# Reading side-chain swaps in a minibinder for an ACT domain protein

Target, an amino acid-binding ACT domain protein from Desulfurellales: MDRAKFKIPQISVFIENKKGRFYSVTRVLKEAGVNIRAMSLADTMDFGILRFVVDKPKEAYDALVDANFIVKKNDVMAIAIKDECGGLSELLKTISDLDLNVEYMYTFVNAMENKAVMLFRFEDIDKAIESLHKEGVELLTEQFFKEI

Starting minibinder, 82 residues: ENLFSDFSIEELARIYLKIKEFAEEEGIPESSIKKVLDSMGEIVRKNSREPKDVPVIDESGKEKIARLFFDENDKLKFEIIN

Structure prediction before any mutation:
Amino acid sequence: MDRAKFKIPQISVFIENKKGRFYSVTRVLKEAGVNIRAMSLADTMDFGILRFVVDKPKEAYDALVDANFIVKKNDVMAIAIKDECGGLSELLKTISDLDLNVEYMYTFVNAMENKAVMLFRFEDIDKAIESLHKEGVELLTEQFFKEI
Amino acid sequence: ENLFSDFSIEELARIYLKIKEFAEEEGIPESSIKKVLDSMGEIVRKNSREPKDVPVIDESGKEKIARLFFDENDKLKFEIIN
């Protein structure tokens, strides 16, 4: 199994909680021609981490570095969940039964027909890919985010 | 969730510098940033407890070498060494 195709590049950006910093990040991405596919903010009163999945991750990374942001690329997984009652709960039970550690998760903006897509950061992504794939969980590839 | 889990030691050194500069600029007391810095220390400790020398960019745009280390009280410290 080629695990690399299931590793989705995420861009993580450190920001101070200063007026206009969120806009500044989005402006840099806009000027670089980068479309945001999913985003999340983890913050305190004074600081935050913006997380993006984008159509053009290399361009996003380079543009943010050139704008003097502190930026890191991370791997996340994209998991399709049936858009029905209990779908997420059943997935989380499977993850728990496999003894996988989820560090965080967030939703994908542009949903598939009858399915929700969620992004997951796992502590051990290789273990997560192998375990979830073996269980028949629907994993999306990086190509999915490039084509939409 | 640890706020800094996305970052490696190189980014954390730069983040540490930004936190200190921002706190000084805005007059934020050390006690207010202590929890944030302790969270960073948790991530650095997972990597190694050994001192680490990493490149950072100072406020003038000059590349410097920062040393990240833990003091005798197990608190994360940062020094410019060049």

The site lies across the target's strands and neighbouring loops. Target F14, F47, I49 and I70 form a hydrophobic surface, with a polar area around S12, R51, E103, Y104 and R121. The binder meets it mainly through its N-terminal loop and first helix. All structures and outcomes here are predictions, with no experimental measurement behind them. Each candidate is made from, and compared with, the baseline: the best design so far.

## 1. I15Y and I28D

Problem: Is predicted binding up, down or flat after I15Y and I28D?

Solution: Far down. In the baseline, helix residue I15 rests against target F14 and I70, while loop residue I28 grazes target D46. The candidate has no reliable bound structure. Tyrosine may crowd the hydrophobic contact, and aspartate may repel D46.

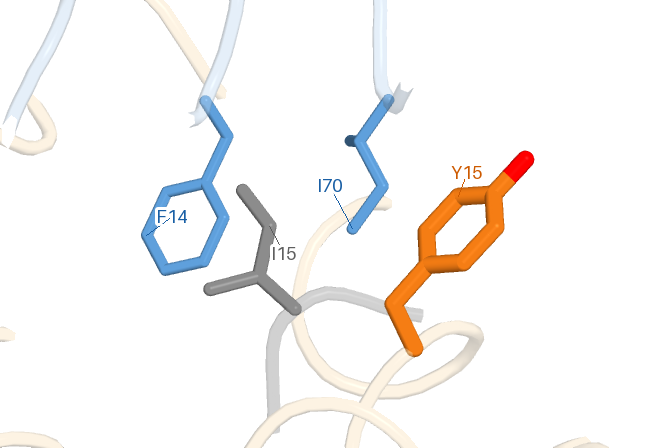
I15Y beside target F14 and I70, with the old side chain gray, the new one orange and target residues blue. In every panel, a dashed line is a polar contact in that particular model; the description keeps to bonds found in a majority of the models.

## 2. S5M, K18R and S32E

Problem: Is the S5M, K18R, S32E candidate predicted to be better, worse or tied?

Solution: Better, and it becomes the baseline. Binder position 5 trades a backbone hydrogen bond to target R121 for packing against E103, Y104 and R121. Binder R18 loses target F14, keeps I70 and hydrogen-bonds to the backbone of N68, still near positive R21. Position 32, previously without steady contact, now puts an acid near target D46. The added packing and hydrogen bond plausibly outweigh that repulsion.

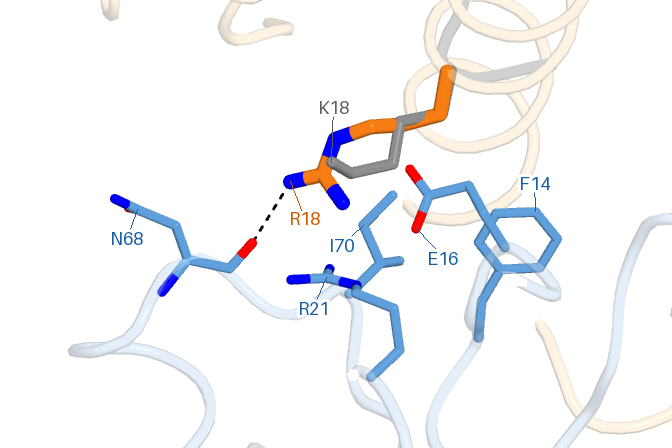
K18R with target F14, E16, R21, N68 and I70.

## 3. I15V and R18Y

Problem: Should I15V with R18Y give a tighter or a looser binder?

Solution: Much looser, in the prediction, and no dependable pose emerges. Valine may underfill the space binder I15 occupies against target F14 and I70. Tyrosine may also be unable to reproduce the hydrogen bond from binder R18 to target N68.

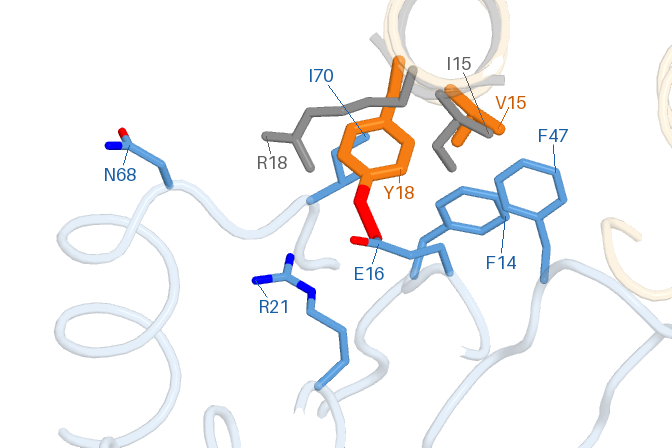
R18Y and I15V with target F14, R21, N68 and I70.

## 4. E1F and F22L

Problem: Is the E1F, F22L candidate predicted to improve on the baseline?

Solution: No, it is roughly equal, so the baseline stays. Binder E1 forms a salt bridge with target R51 and touches Y104, whereas F1 only brushes E103. Binder F22 lies against target E16, K18 and F47, whereas L22 skims K18 and D46. Shifts elsewhere may compensate: binder L3 and F4 gain target F47, and binder R18 gains target F14 as binder F7 loses it.

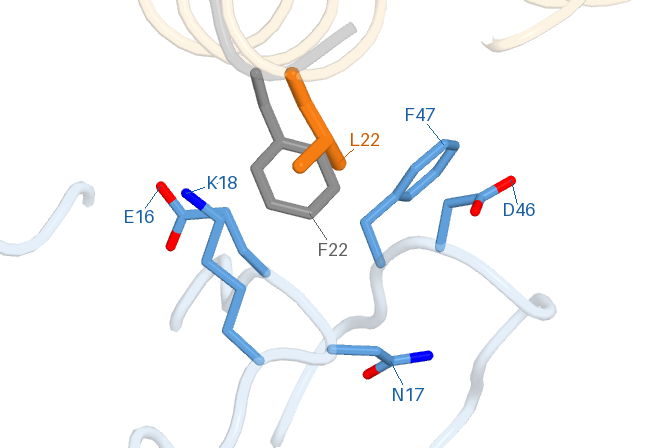
F22L with target E16, K18, D46 and F47.

## 5. E1F and D6Q

Problem: Does E1F with D6Q improve modelled binding, or is it a liability?

Solution: It is a large liability, leaving the binder's placement uncertain. Binder D6 forms salt bridges with target R51 and R121, hydrogen bonds with S12 and Y104, and a backbone hydrogen bond with N74. Glutamine is longer and uncharged. Since E1F is tolerated in candidate 4, disruption of this network is the likelier cause.

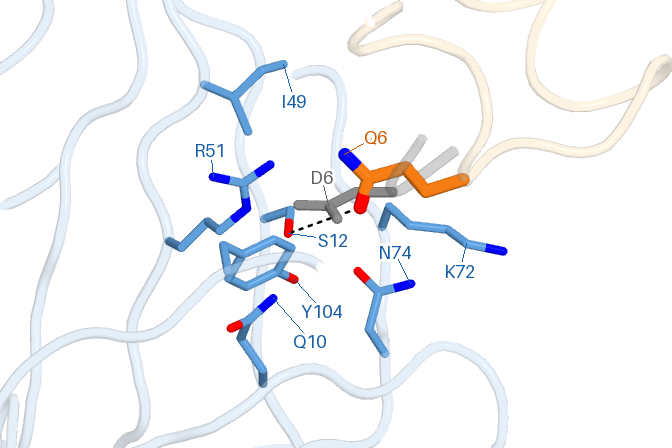
D6Q with target S12, R51, N74 and Y104.

## 6. S8Q and F22Y

Problem: Is the design expected to bind worse after S8Q and F22Y?

Solution: No, it is predicted to bind better, and both swaps carry forward. In the binder's loop, Q8 settles against target K72, which serine hardly reaches. Binder Y22 keeps phenylalanine's contacts with target E16, K18 and F47. Its hydroxyl may suit that partly charged edge, though no new hydrogen bond appears and neither swap is tested alone.

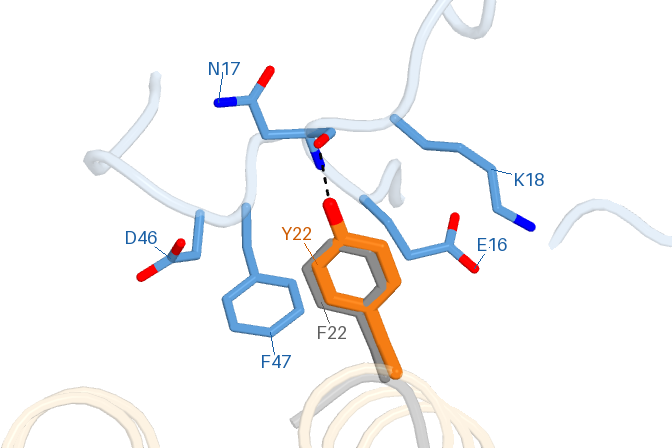
F22Y with target E16, K18 and F47.

## 7. D6T and R14I

Problem: After D6T and R14I, is computed binding up, down or flat?

Solution: Sharply down, without a trustworthy pose. Threonine lacks the charge that pairs binder D6 with target R51 and R121. Binder R14, which leans on target I70, changes too, but the resemblance to candidate 5 points toward position 6.

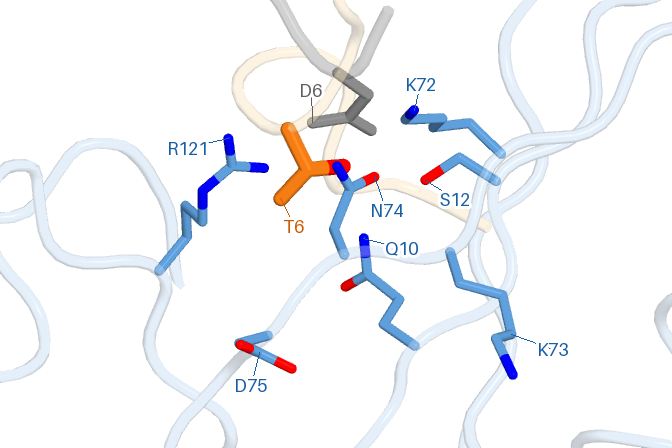
D6T, laid onto the baseline pose, with target S12, N74 and R121.

## 8. L3P and Y22R

Problem: Which prediction fits L3P with Y22R: better, worse or tie?

Solution: Worse by far, with no clear bound arrangement. Binder L3 covers target A42, D43, G48 and I49, and proline would shorten that reach and constrain the loop. Arginine at binder position 22 removes the ring next to target F47 and could bring positive charge toward target K18. Either may contribute.

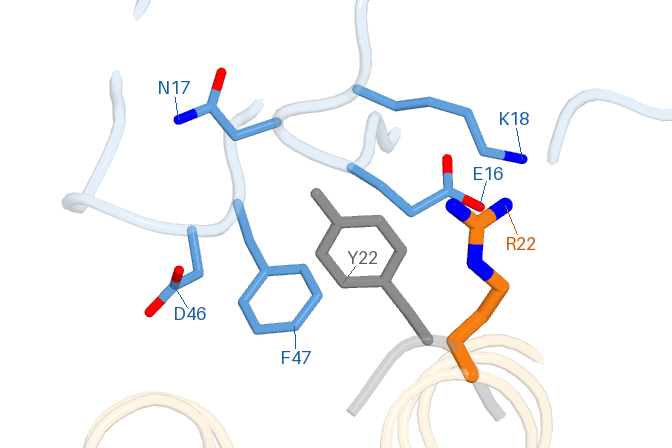
Y22R, laid onto the baseline pose, with target E16, K18 and F47.

## 9. M5H and R14L

Problem: Do M5H and R14L make predicted binding tighter or looser?

Solution: Looser. Binder H5 still touches target E103 and makes a backbone hydrogen bond to R121, but loses methionine's packing against Y104 and R121. Binder L14 contacts target I70 as arginine does, so the lost packing at position 5 is the more visible explanation.

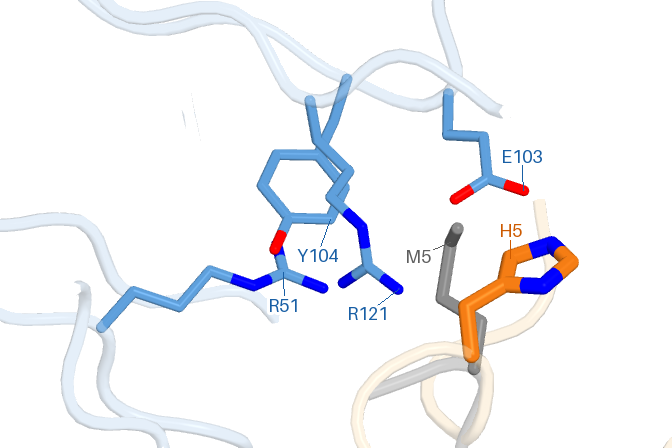
M5H with target R51, E103, Y104 and R121.

## 10. E1S and M5D

Problem: Would E1S with M5D be a predicted improvement?

Solution: No, a large step backward, and the complex cannot be modelled reliably. Serine cannot keep binder E1's salt bridge to target R51. Aspartate would replace binder M5's broad nonpolar contact with a negative charge beside target E103, a probable mismatch.

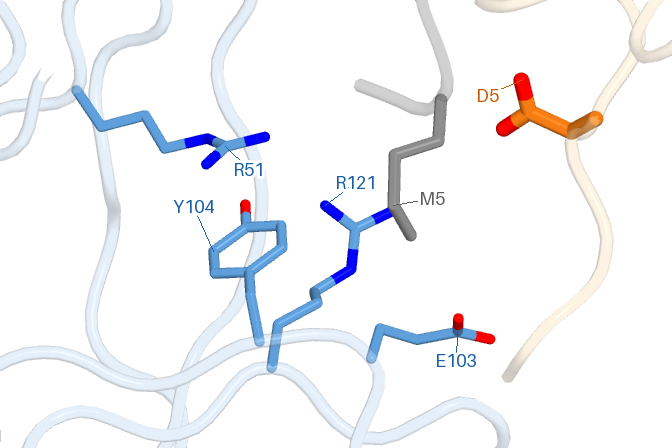
M5D, laid onto the baseline pose, with target E103, Y104 and R121.

## 11. E1K and I19K

Problem: Are E1K and I19K a help or a liability for predicted binding?

Solution: A serious liability, with no convincing pose. Binder I19, in the first helix, sits against target F14 and F47, where burying a charged lysine would probably be costly. E1K also reverses the charge facing target R51.

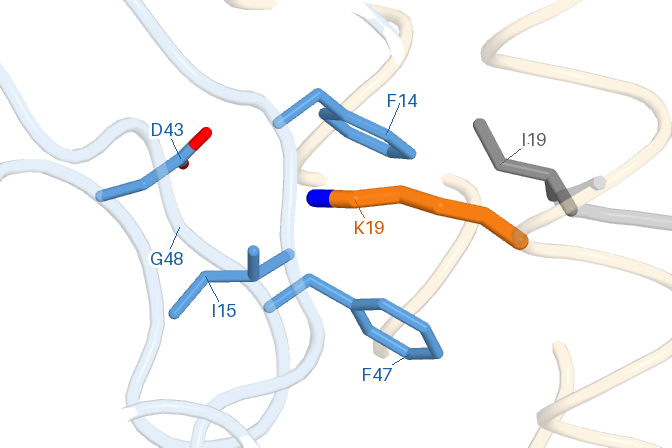
I19K with target F14, D43 and F47.

## 12. E1S and L3D

Problem: Is modelled binding worse after E1S and L3D?

Solution: Yes, much worse, and the new contacts cannot be established. Besides removing binder E1's pairing with target R51, the swaps put an aspartate where binder L3 meets target A42, D43, G48 and I49. A largely nonpolar patch bordered by an acid seems a poor home for it.

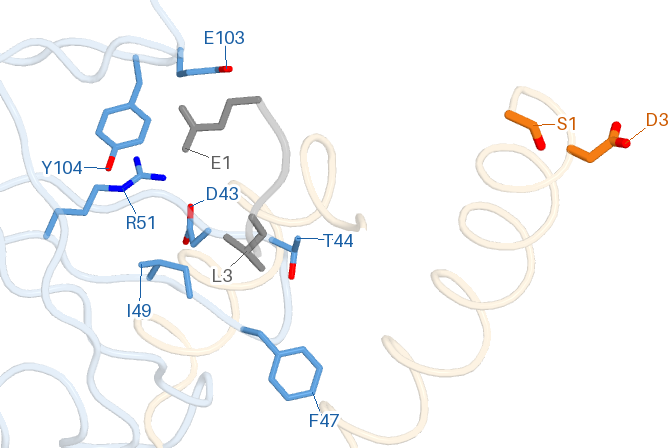
L3D and E1S, laid onto the baseline pose, with target D43, I49, R51 and Y104.

## 13. E1S, M5S and Y22R

Problem: Do E1S, M5S and Y22R send predicted binding up or down, or leave it flat?

Solution: Far down, with no settled pose. The serines would give up binder E1's salt bridge and much of M5's packing around target Y104, while R22 removes the ring beside target F47. Losses in both loop and helix may add up.

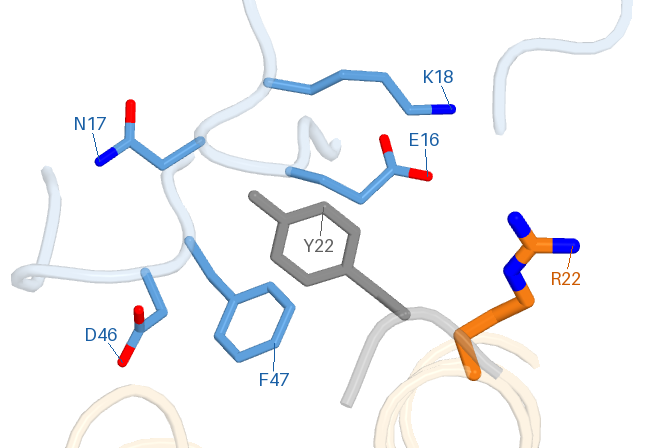
Y22R, laid onto the baseline pose, with target E16, K18, D46 and F47.

## 14. E1H and I15L

Problem: Better, worse or tie: what is predicted for E1H with I15L?

Solution: Worse. Binder H1 loses glutamate's contacts with target R51 and Y104 and finds no lasting replacement. Binder L15 still meets target F14 and I70. Because candidate 4 tolerates losing E1, leucine's different branching may matter, although the contacts do not show how.

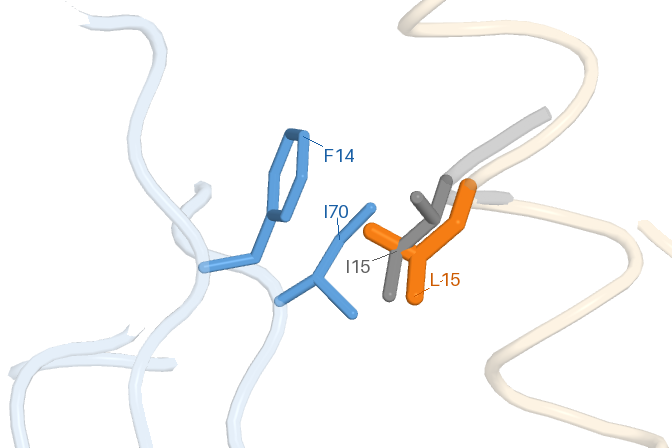
I15L with target F14 and I70.

## 15. L3T, I15F and I28K

Problem: Is the L3T, I15F, I28K candidate computed to bind more tightly or more loosely?

Solution: Far more loosely, and its position on the target is unresolved. Threonine offers less nonpolar surface than binder L3 to target A42 and I49, and phenylalanine may be too bulky against target F14 and I70. Binder I28 touches target D46, so lysine could be attractive there, but it does not rescue the combination.

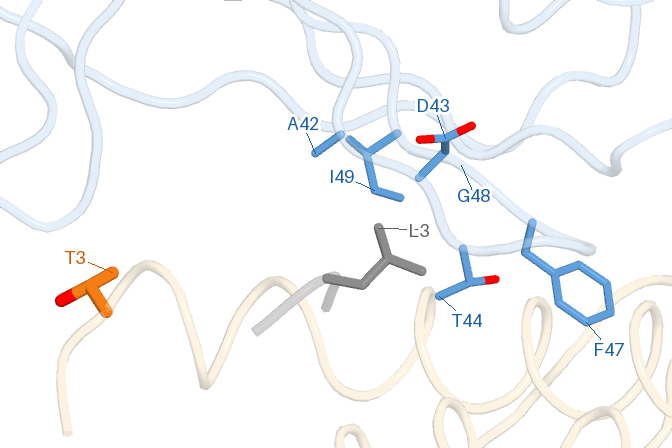
L3T, laid onto the baseline pose, with target A42, D43, G48 and I49.

## 16. L3M, M5D and Y22W

Problem: Are L3M, M5D and Y22W together predicted to beat the baseline?

Solution: No, they are a large step backward. Binder M3 shifts from target A42 and D43 toward T44 and F47, keeping G48 and I49. Binder D5 loses methionine's packing and sits near the like-charged target E103. Binder W22 keeps tyrosine's partners and adds target D46. Elsewhere, binder F4 gains target F14, and binder E25 forms a salt bridge with target K18. The mismatch at position 5 may outweigh these additions.

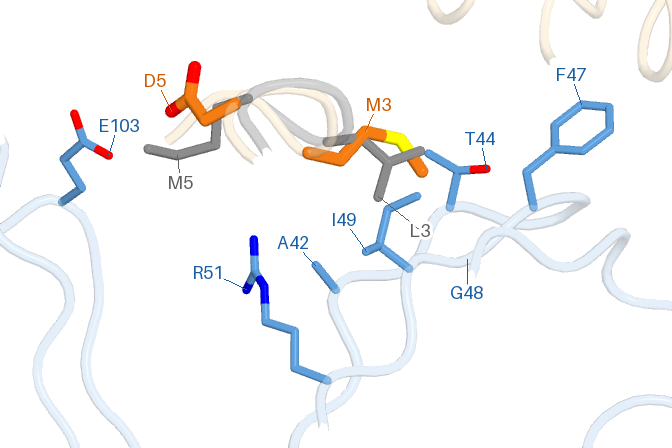
L3M and M5D with target T44, F47, I49 and E103.

## 17. E1S and R14Q

Problem: Does E1S with R14Q improve expected binding, or is it a liability?

Solution: It improves predicted binding and becomes the baseline. Binder S1 exchanges the contacts with target R51 and Y104 for a hydrogen bond to the backbone of E103. Binder Q14 keeps the contact with target I70 while shedding a positive charge, which may help near target K72. Neither swap can be credited alone, but the losses in candidates 10, 12 and 13 now seem more likely due to the swaps accompanying E1S.

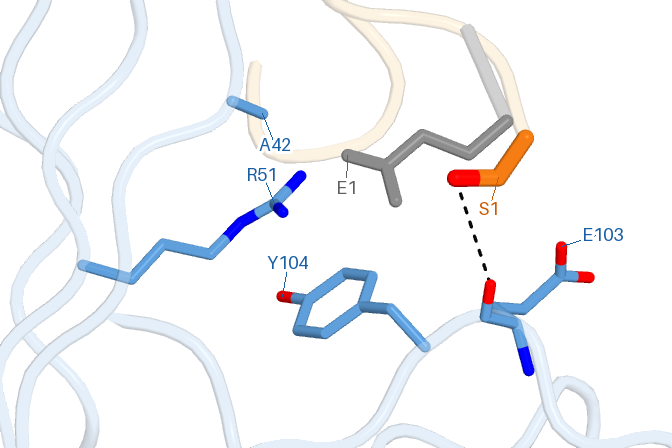
E1S with target R51, E103 and Y104.

## 18. L3M and Y22W

Problem: Is the design predicted to bind worse after L3M and Y22W?

Solution: Yes, worse. Binder M3 leaves target A42 for F47 and G48, keeping I49. Binder W22 keeps target F47 but trades E16 and K18 for D46, and binder F7 loses target F14. The drop is smaller than in candidate 16, which suggests an added cost from M5D there, although the baselines differ.

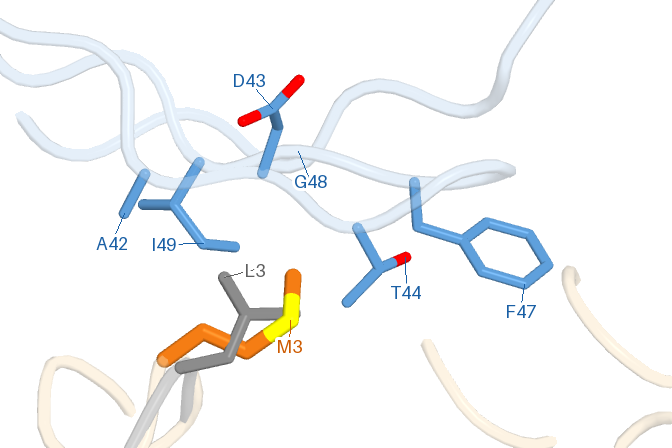
L3M with target A42, F47, G48 and I49.

## The best design and what the target favors

Candidate 17 ranks best overall: SNLFMDFQIEELAQIYLRIKEYAEEEGIPESEIKKVLDSMGEIVRKNSREPKDVPVIDESGKEKIARLFFDENDKLKFEIIN

It carries E1S, S5M, S8Q, R14Q, K18R, F22Y and S32E. Its interface is modelled with confidence, and its predicted binding is far better than the starting design's.

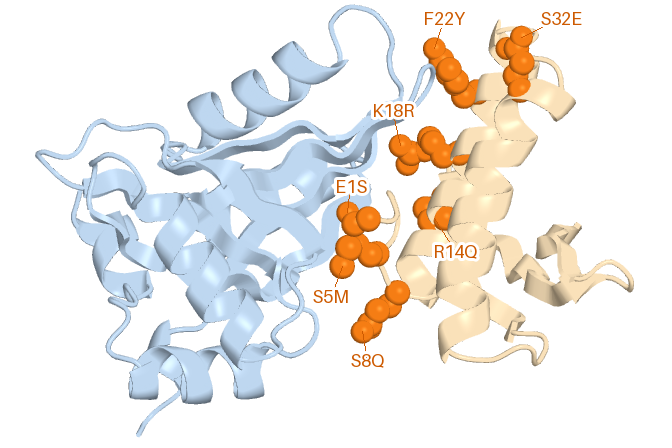
The final complex, with the target pale blue, the binder pale orange and side chains that differ from the start as orange spheres.

Because swaps always come in groups, preferences at single positions are inferences. In the binder's loop, the predictions favor aspartate at 6 to engage target R51 and R121, leucine at 3 against target A42 and I49, and methionine at 5 across target E103, Y104 and R121. Binder F4 and F7, never varied, cover target F14. Position 1 need not be acidic, and glutamine at 8 reaches target K72.

Along the binder's first helix, they favor isoleucines at 15 and 19 on the surface formed by target F14, F47 and I70. Around these sit glutamine at 14, arginine at 18 reaching the backbone of target N68, and tyrosine at 22 against target E16, K18 and F47.

The predictions disfavor designs that replace binder D6, put an acid at 3 or 5, place lysine at 19, reshape L3 or I15, or carry arginine or tryptophan at 22.